A methionine lay along a strand of the target, a bacterial DUF2090 domain-containing protein, offering its backbone to a strand of the binder and its side chain to a helix. The binder was a 66-residue minibinder.

Target sequence: MAQETRPRRKRQPPSRRRQFPVVTIAFYGPDDKTPTKIAVGIIDKEGEEPIALQRWAGPNVASDPQIQAEIKAFIQEHKAKSVVMTEGVIGCPHEEGIDYPLGEDCPFCPFWEGKQ

Starting binder: RALRRFLRAAREGRGYEIVERLRAPKSGIDIEVVRPRPSSLSAAERRALRRRIARMVLDLLDQPPQ

The two are predicted to dock like this:
Amino acid sequence: MAQETRPRRKRQPPSRRRQFPVVTIAFYGPDDKTPTKIAVGIIDKEGEEPIALQRWAGPNVASDPQIQAEIKAFIQEHKAKSVVMTEGVIGCPHEEGIDYPLGEDCPFCPFWEGKQ
Amino acid sequence: RALRRFLRAAREGRGYEIVERLRAPKSGIDIEVVRPRPSSLSAAERRALRRRIARMVLDLLDQPPQ
């Protein structure tokens, strides 16, 4: 009980427990700076698999008004209490087992080789 | 792989460093921005990308229903 030695400069405020339903928003692209696919998921209760998951793709996916309207409509159906989103692009927009073999790197996105 | 890992962390309420917390001002919905993997971008490039995609998300949350 005697160890409160954390640096003050990096101290975060006490985090709140994540409230469910939560919307998950992840960004994908051919490199880590160019989003070309957005995956949006809905997790209704802590610990459960998503009850809904949908994807949008395009060269301007994060700025396309039609895609934004569709994402909004999808989210609005589920009355989310919170959102978790990725800071940026987290992976290749191609899907293992669908666009390329399981256990291999995506052959279309060299940037992600060895990073997934 | 990356999607499954992200979804697992999200449903369990833990896992990734939270790099920013935001609140949509009209709806009051909290947003946690997380860093699920290392990045090759500079700090300035990460901030610029994060601001752009977070602004899109904030707008989605606070737009009125159509």

Structures and binding outcomes alike were computer predictions, a model's view of the interface, with nothing measured.

That methionine was Met85. The binder's second strand paired with the backbone of target Val83, Met85 and Glu87. Its first helix covered the target's sheet around Thr24 and Ala26, while its second ran past target Phe27 to the helix bearing Gln68, Ile71 and Lys72. Every mutation was made in the binder, and each variant was built on and compared with the template, meaning the best design up to that point.

## Variant 1: Leu60

Mutating Leu60 to Met, in the second helix, made predicted affinity fall. The leucine had rested against target Gln68, Ile71 and Lys72, with a hydrogen bond from its backbone to Lys72. Methionine kept only Ile71, although binder Met56 picked up target Ile38. A branched side chain probably fitted this helical surface better than a long, flexible one. The starting design remained the template.

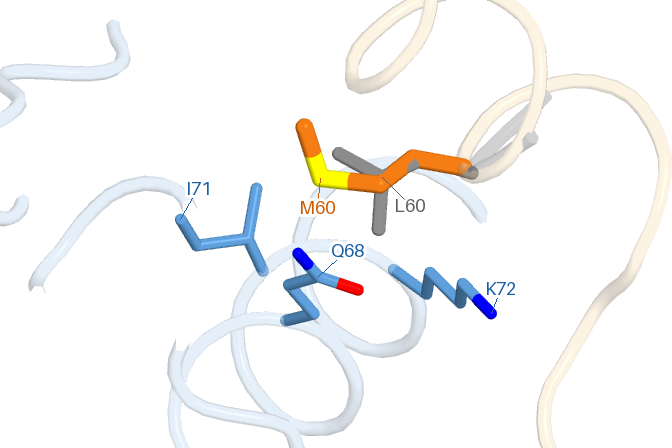
Leu60 to Met, with the old side chain in gray, the new one in orange, and target Gln68, Ile71 and Lys72 in blue. In every panel, a dashed line is a polar contact in that particular model; the discussion ignores those that don't recur across predictions.

## Variant 2: Ala10 and Ile53

This variant combined Ala10 to Leu in the first helix with Ile53 to Gln in the second, and it ranked better. Leu10 reached target Thr24 and Val84, giving up the alanine's backbone hydrogen bond to target Arg18, which now bonded to binder Tyr16. Gln53 stayed against target Phe27 but traded Met85 for contact with Gly88 and hydrogen bonds to the backbone of Thr86 and Gly88. Meanwhile, binder Phe6 lost target Ile25, and binder Arg11 lost target Ile43 and its backbone bond to Gly47.

Either the added nonpolar packing or an amide satisfying exposed backbone groups could have helped, but neither mutation was tested alone. Both entered the template.

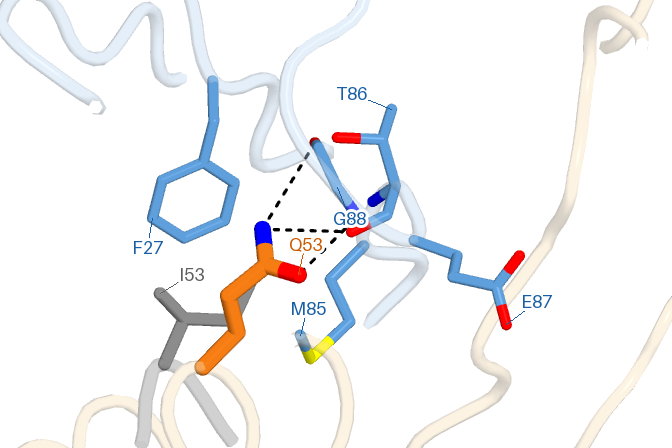
Ile53 to Gln beside target Phe27, Met85, Thr86, Glu87 and Gly88.

## Variant 3: Leu41

Leu41 to Met, in the loop before the second helix, left predicted affinity about the same. Both side chains lay against target Asp32 and Lys33, so this polar edge seemed indifferent to the change in shape. The template kept its leucine.

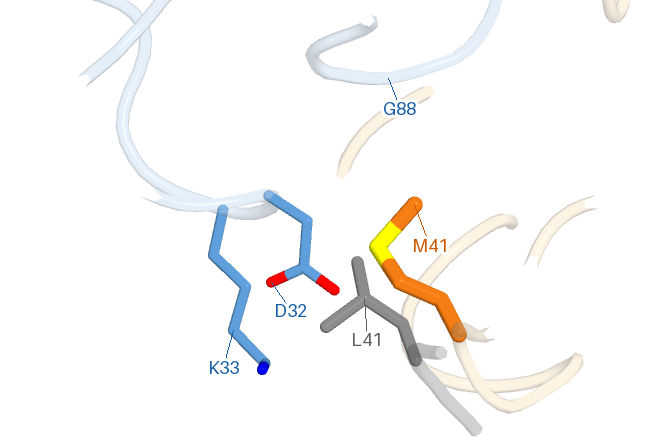
Leu41 to Met near target Asp32, Lys33 and Gly88.

## Variant 4: Ser39

With Ser39 to Ala in the same loop, the design was about as likely to bind, by the model. In the template the serine only grazed target Asp32, and alanine made no lasting contact. The hydroxyl had apparently contributed little, and the mutation was not kept.

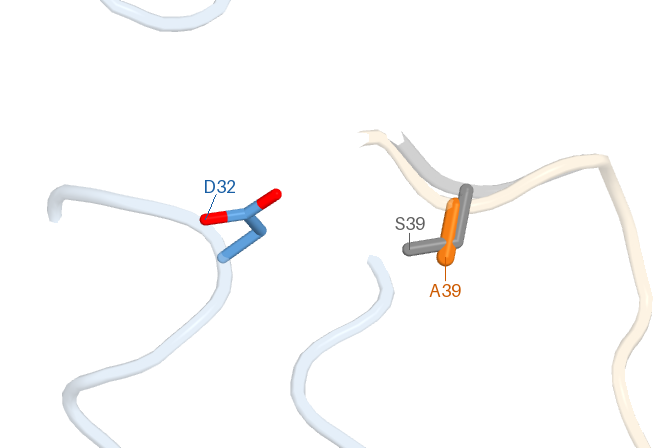
Ser39 to Ala next to target Asp32.

## Variant 5: Ile29

Changing Ile29 to Leu in the second strand made no real difference to the ranking. The contact shifted from target Ser82 to its neighbour Lys81, apparently an even trade between two side chains of equal size. Isoleucine stayed.

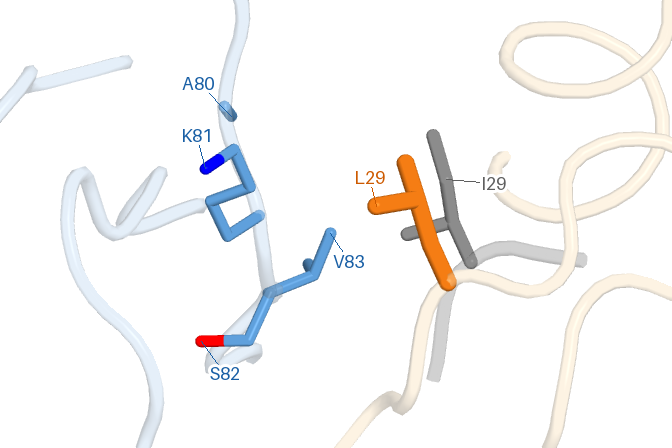
Ile29 to Leu alongside target Ala80, Lys81, Ser82 and Val83.

## Variant 6: Arg50

After Arg50 to His, in the second helix, predicted affinity held roughly steady. Arginine had both leaned on target Glu87 and formed a salt bridge with it, whereas histidine kept only the packing. Among other shifts, binder Gln53 lost its hydrogen bond to target Thr86, while binder Ala2 gained target Tyr28 and Gly91. The salt bridge therefore looked dispensable, at least with these compensations. The template retained arginine.

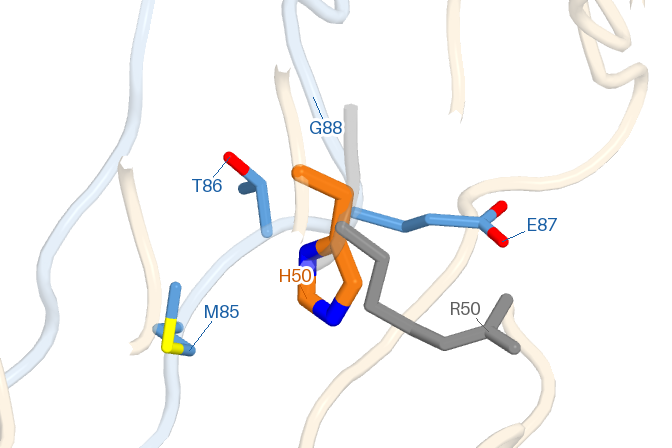
Arg50 to His facing target Met85, Thr86, Glu87 and Gly88.

## Variant 7: Ile29 and Leu61

Ile29 to Trp came together with Leu61 to Phe, near the end of the second helix, and predicted affinity decreased. Trp29 spread from target Ser82 across Ala80 to Val83, and Phe61 added target Val23, Ile25 and Ile75 to the leucine's contact with Val83. However, binder Val57 lost target Ile25, and binder Gln53 no longer rested on target Gly88.

The larger rings may have disturbed the seating of the second helix, though neither could be blamed individually. Touching more of the target had not improved the prediction, and both mutations were dropped.

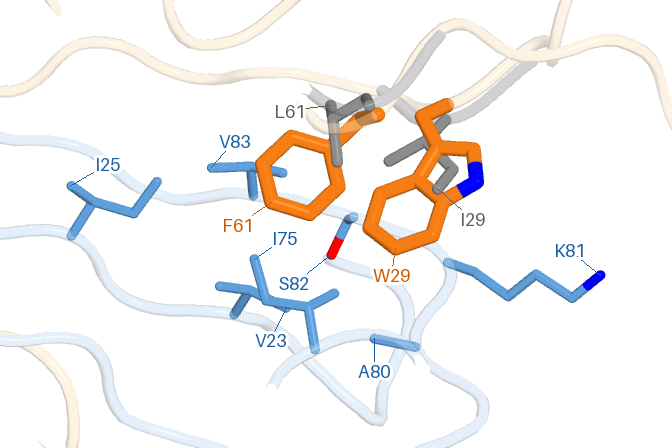
Ile29 to Trp and Leu61 to Phe among target Val23, Ile25, Ile75 and Ala80 to Val83.

## Variant 8: Arg50

Arg50 to Asp ranked far worse. The salt bridge to target Glu87 gave way to two negative charges side by side. Aspartate did hydrogen-bond to the backbone of target Gly88, and binder Arg46 took up a salt bridge with Glu87, but binder Gln53 again lost its bond to target Thr86. Since histidine had given up the same bridge and bond at little cost, charge repulsion was the likeliest cause. The template was unchanged.

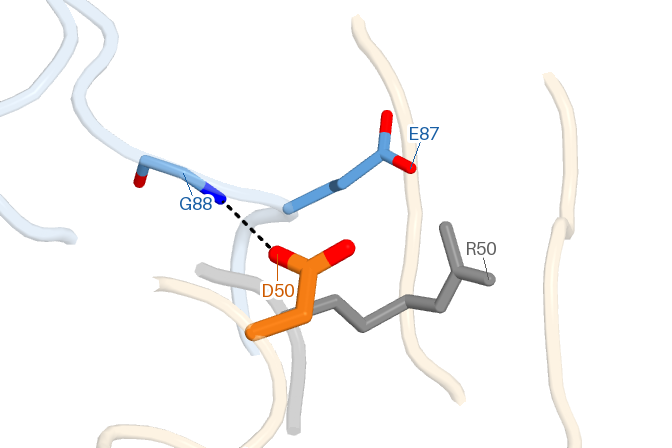
Arg50 to Asp beside target Glu87 and Gly88.

## Variant 9: Ile31

Predicted affinity fell sharply with Ile31 to Arg, in the second strand. Isoleucine had nestled against target Val83 and Met85, while arginine only brushed Val83. Gains elsewhere, including a salt bridge from binder Arg46 to target Glu87, did not compensate. A beta-branched hydrocarbon suits both a strand and a nonpolar patch, and a long, charged side chain probably left this patch poorly covered. Ile31 was retained.

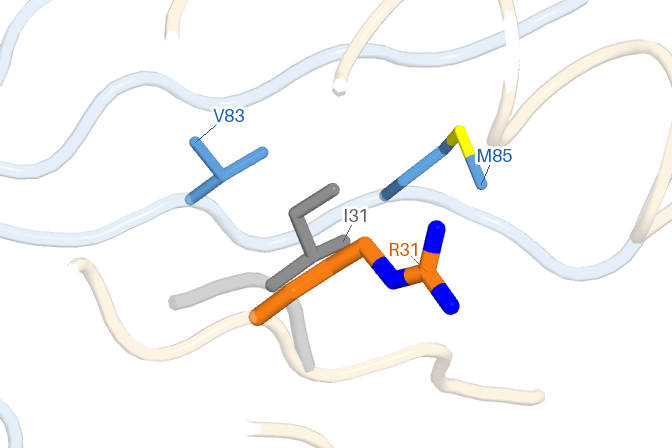
Ile31 to Arg with target Val83 and Met85.

## Variant 10: Arg50

Arg50 to Asn made the design less likely to bind, by the model. Asparagine still touched target Glu87, without a salt bridge. Binder Ala54 gained target Met85, but binder Gln53 lost its bond to target Thr86, and binder Leu60 its packing against target Lys72.

Neutral asparagine thus fell between histidine and aspartate. Perhaps histidine's larger ring replaced more of the arginine's packing, though the contacts did not settle this. Arginine stayed in the template.

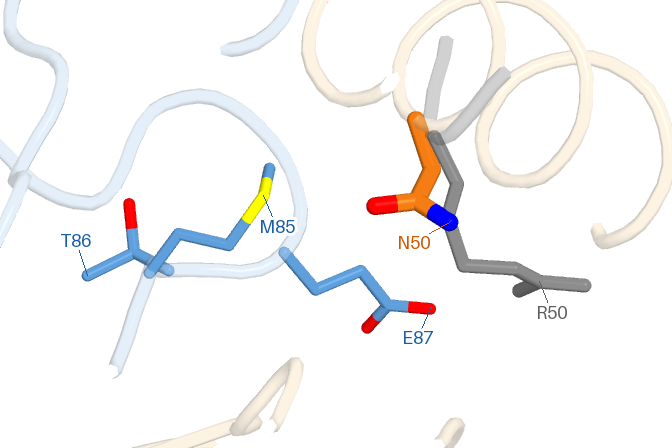
Arg50 to Asn near target Met85, Thr86 and Glu87.

## Variant 11: Leu3 and Ile29

Pairing Leu3 to Phe, in the first helix, with Ile29 to Phe left the ranking about level. Phe3 kept target Tyr28 and Leu53 and added Ala26 and Ala39. Phe29 extended beyond target Ser82 to Ile75, Ala80, Lys81 and Val83. There seemed to be room for both rings but no net reward, although opposing effects could have cancelled. Neither was carried forward.

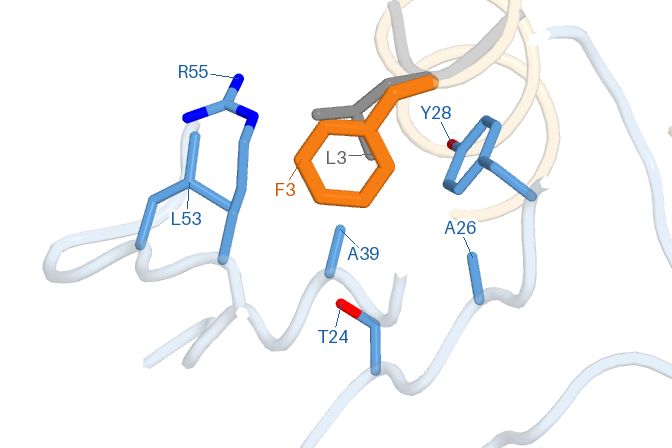
Leu3 to Phe among target Thr24, Ala26, Tyr28, Ala39, Leu53 and Arg55.

## Variant 12: Asp30

Predicted affinity hardly moved with Asp30 to Glu, in the second strand. Either residue made the same backbone hydrogen bond with target Val83, a strand pairing that a slightly longer side chain would not be expected to alter. The template kept aspartate.

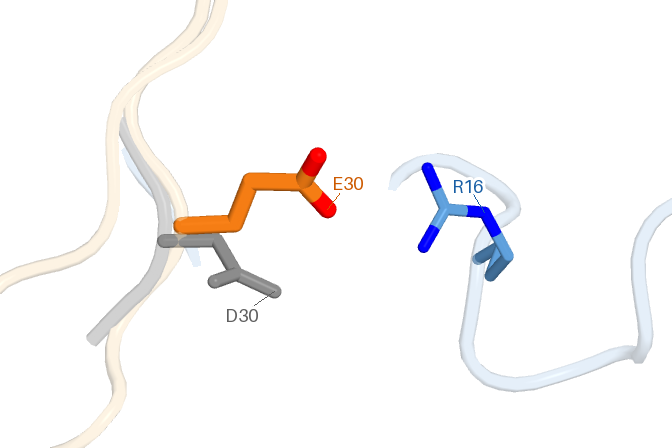
Asp30 to Glu near target Arg16.

## Variant 13: Ala54

With Ala54 to Val, in the second helix, predicted affinity rose. Alanine had scarcely reached target Met85 in the template, whereas valine settled against it. Its two extra methyl groups probably filled a small gap over the methionine. Farther away, binder Arg37 gained a hydrogen bond to the backbone of target Ile90. This variant became the template.

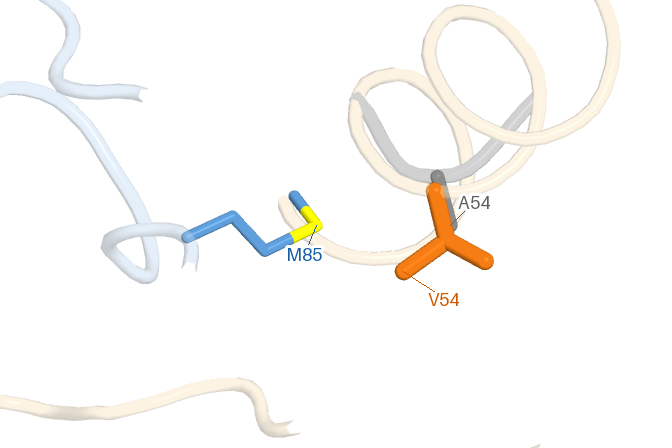
Ala54 to Val opposite target Met85.

## Variant 14: Asp30

Asp30 to Leu ranked about the same as the new template. The backbone bond with target Val83 survived, although a few contacts lapsed elsewhere, including the hydrogen bonds from binder Arg37 to target Ile90 and from binder Leu60 to target Lys72. With even the charge removable, position 30 appeared to act mainly through its backbone. The mutation was set aside.

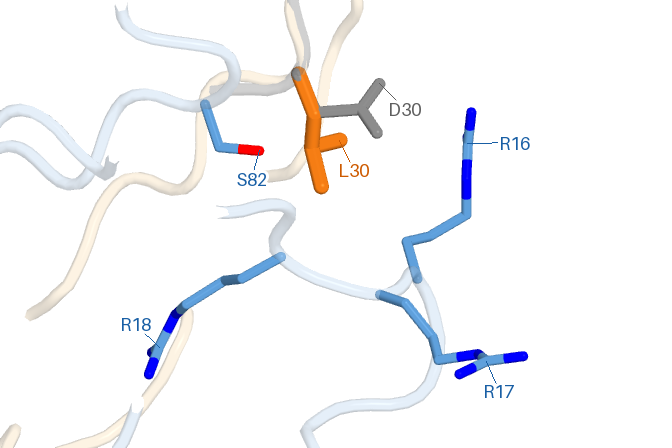
Asp30 to Leu beside target Arg16, Arg17, Arg18 and Ser82.

## Variant 15: Val19

In the first strand, Val19 to Met left the design no more or less likely to bind, by the model. Both residues touched target Glu87, and the hydrogen bond with target Lys72 passed from the backbone of binder Leu60 to that of Pro64. A longer nonpolar chain seemingly had little to offer a glutamate, and valine remained.

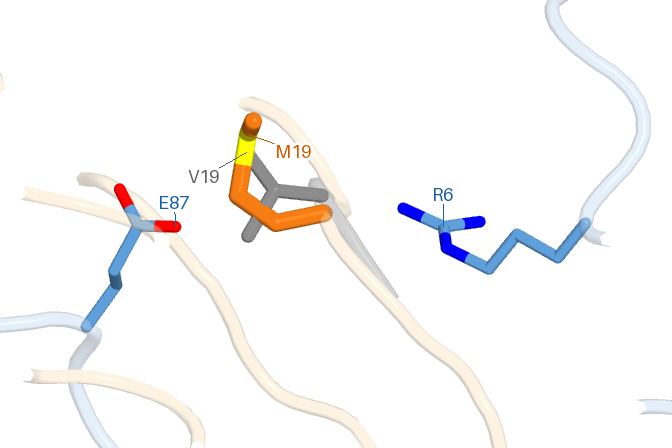
Val19 to Met with target Arg6 and Glu87.

## Variant 16: Pro36

Pro36 to Leu, in the loop after the second strand, increased predicted affinity. Both residues lay against target Ile90, so the direct contact did not explain the gain. Nearby, binder Arg37 gained target Trp112 while losing its hydrogen bond to Ile90, and the backbone of binder Ser40 bonded to target Asp32 as binder Leu41 left it. Removing proline's ring may have let the loop settle more comfortably. Leu36 joined the template.

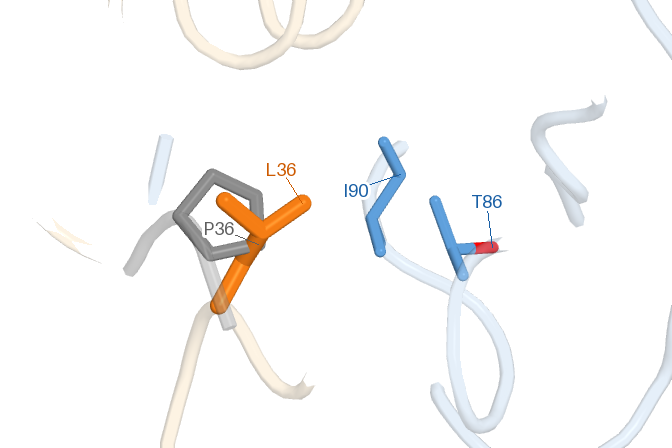
Pro36 to Leu next to target Thr86 and Ile90.

## Variant 17: Arg46 and Asp59

Two mutations in the second helix, Arg46 to Gly and Asp59 to Leu, together left predicted affinity essentially unchanged. Glycine lost the arginine's contact with target Glu87, while position 59 only skimmed target Lys72 before and after. Both positions seemed peripheral, though they were not tested separately, and neither mutation was kept.

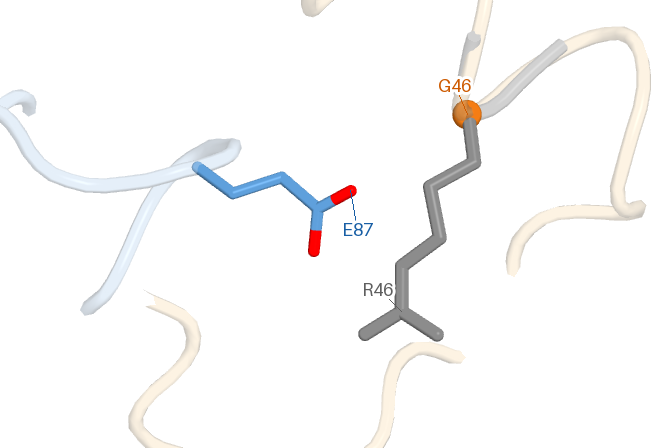
Arg46 to Gly near target Glu87.

## Variant 18: Leu60

Leu60 to Ile ranked on a par with the template. Isoleucine preserved the packing against target Gln68, Ile71 and Lys72 and added a backbone hydrogen bond to Lys72. Set beside methionine, which had held only Ile71, this suggested that covering the whole patch mattered more than where the side chain branched. Leucine stayed.

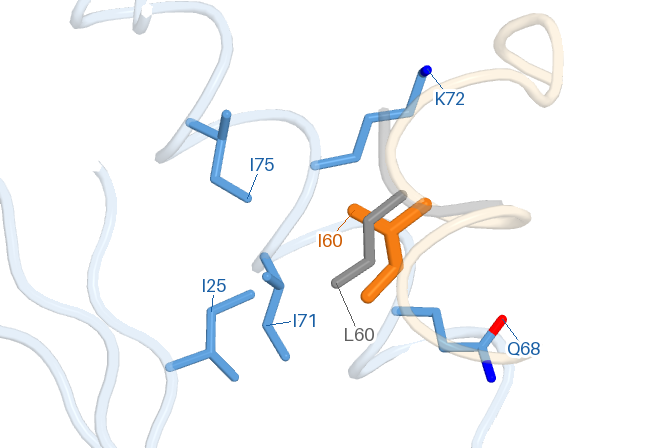
Leu60 to Ile among target Ile25, Gln68, Ile71, Lys72 and Ile75.

## The resulting design

The best design overall was variant 16, which carried Ala10 to Leu, Pro36 to Leu, Ile53 to Gln and Ala54 to Val. It ranked far better than the start, and its interface was predicted with confidence.

Final binder: RALRRFLRALREGRGYEIVERLRAPKSGIDIEVVRLRPSSLSAAERRALRRRQVRMVLDLLDQPPQ

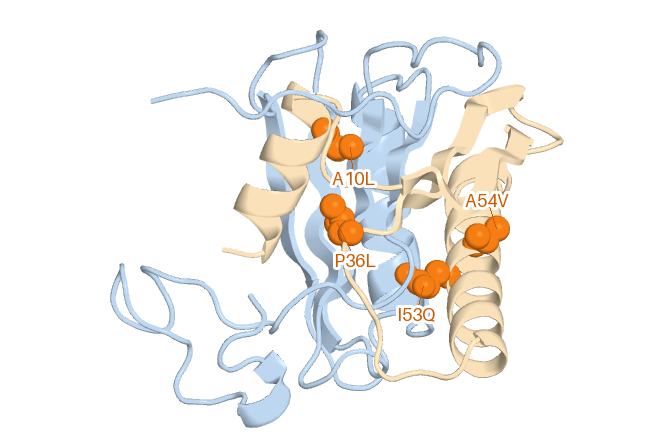
The whole final complex, with the target in pale blue, the binder in pale orange and the side chains that differ from the start as orange spheres.

## What the target wanted

The predictions favored a binder whose residues 30, 32 and 34 paired with the target's backbone from Val83 to Glu87, with compact nonpolar side chains around target Met85: isoleucine at binder position 31 and valine at 54. They also favored leucine or isoleucine at 60, against the target's helix, and leucine over proline at 36. Leucine at 10, over target Val84, and glutamine at 53, bonding to the target's backbone, were supported only as a pair. At position 50, facing target Glu87, arginine or histidine served best.

Binder positions 19, 29, 30, 39 and 41 tolerated the single mutations tried, without benefit. The model disfavored methionine at 60, asparagine at 50, and the combination of tryptophan at 29 with phenylalanine at 61. The changes most to avoid, for predicted affinity, were an acid at 50 beside target Glu87 and an arginine at 31 over the nonpolar patch of target Val83 and Met85.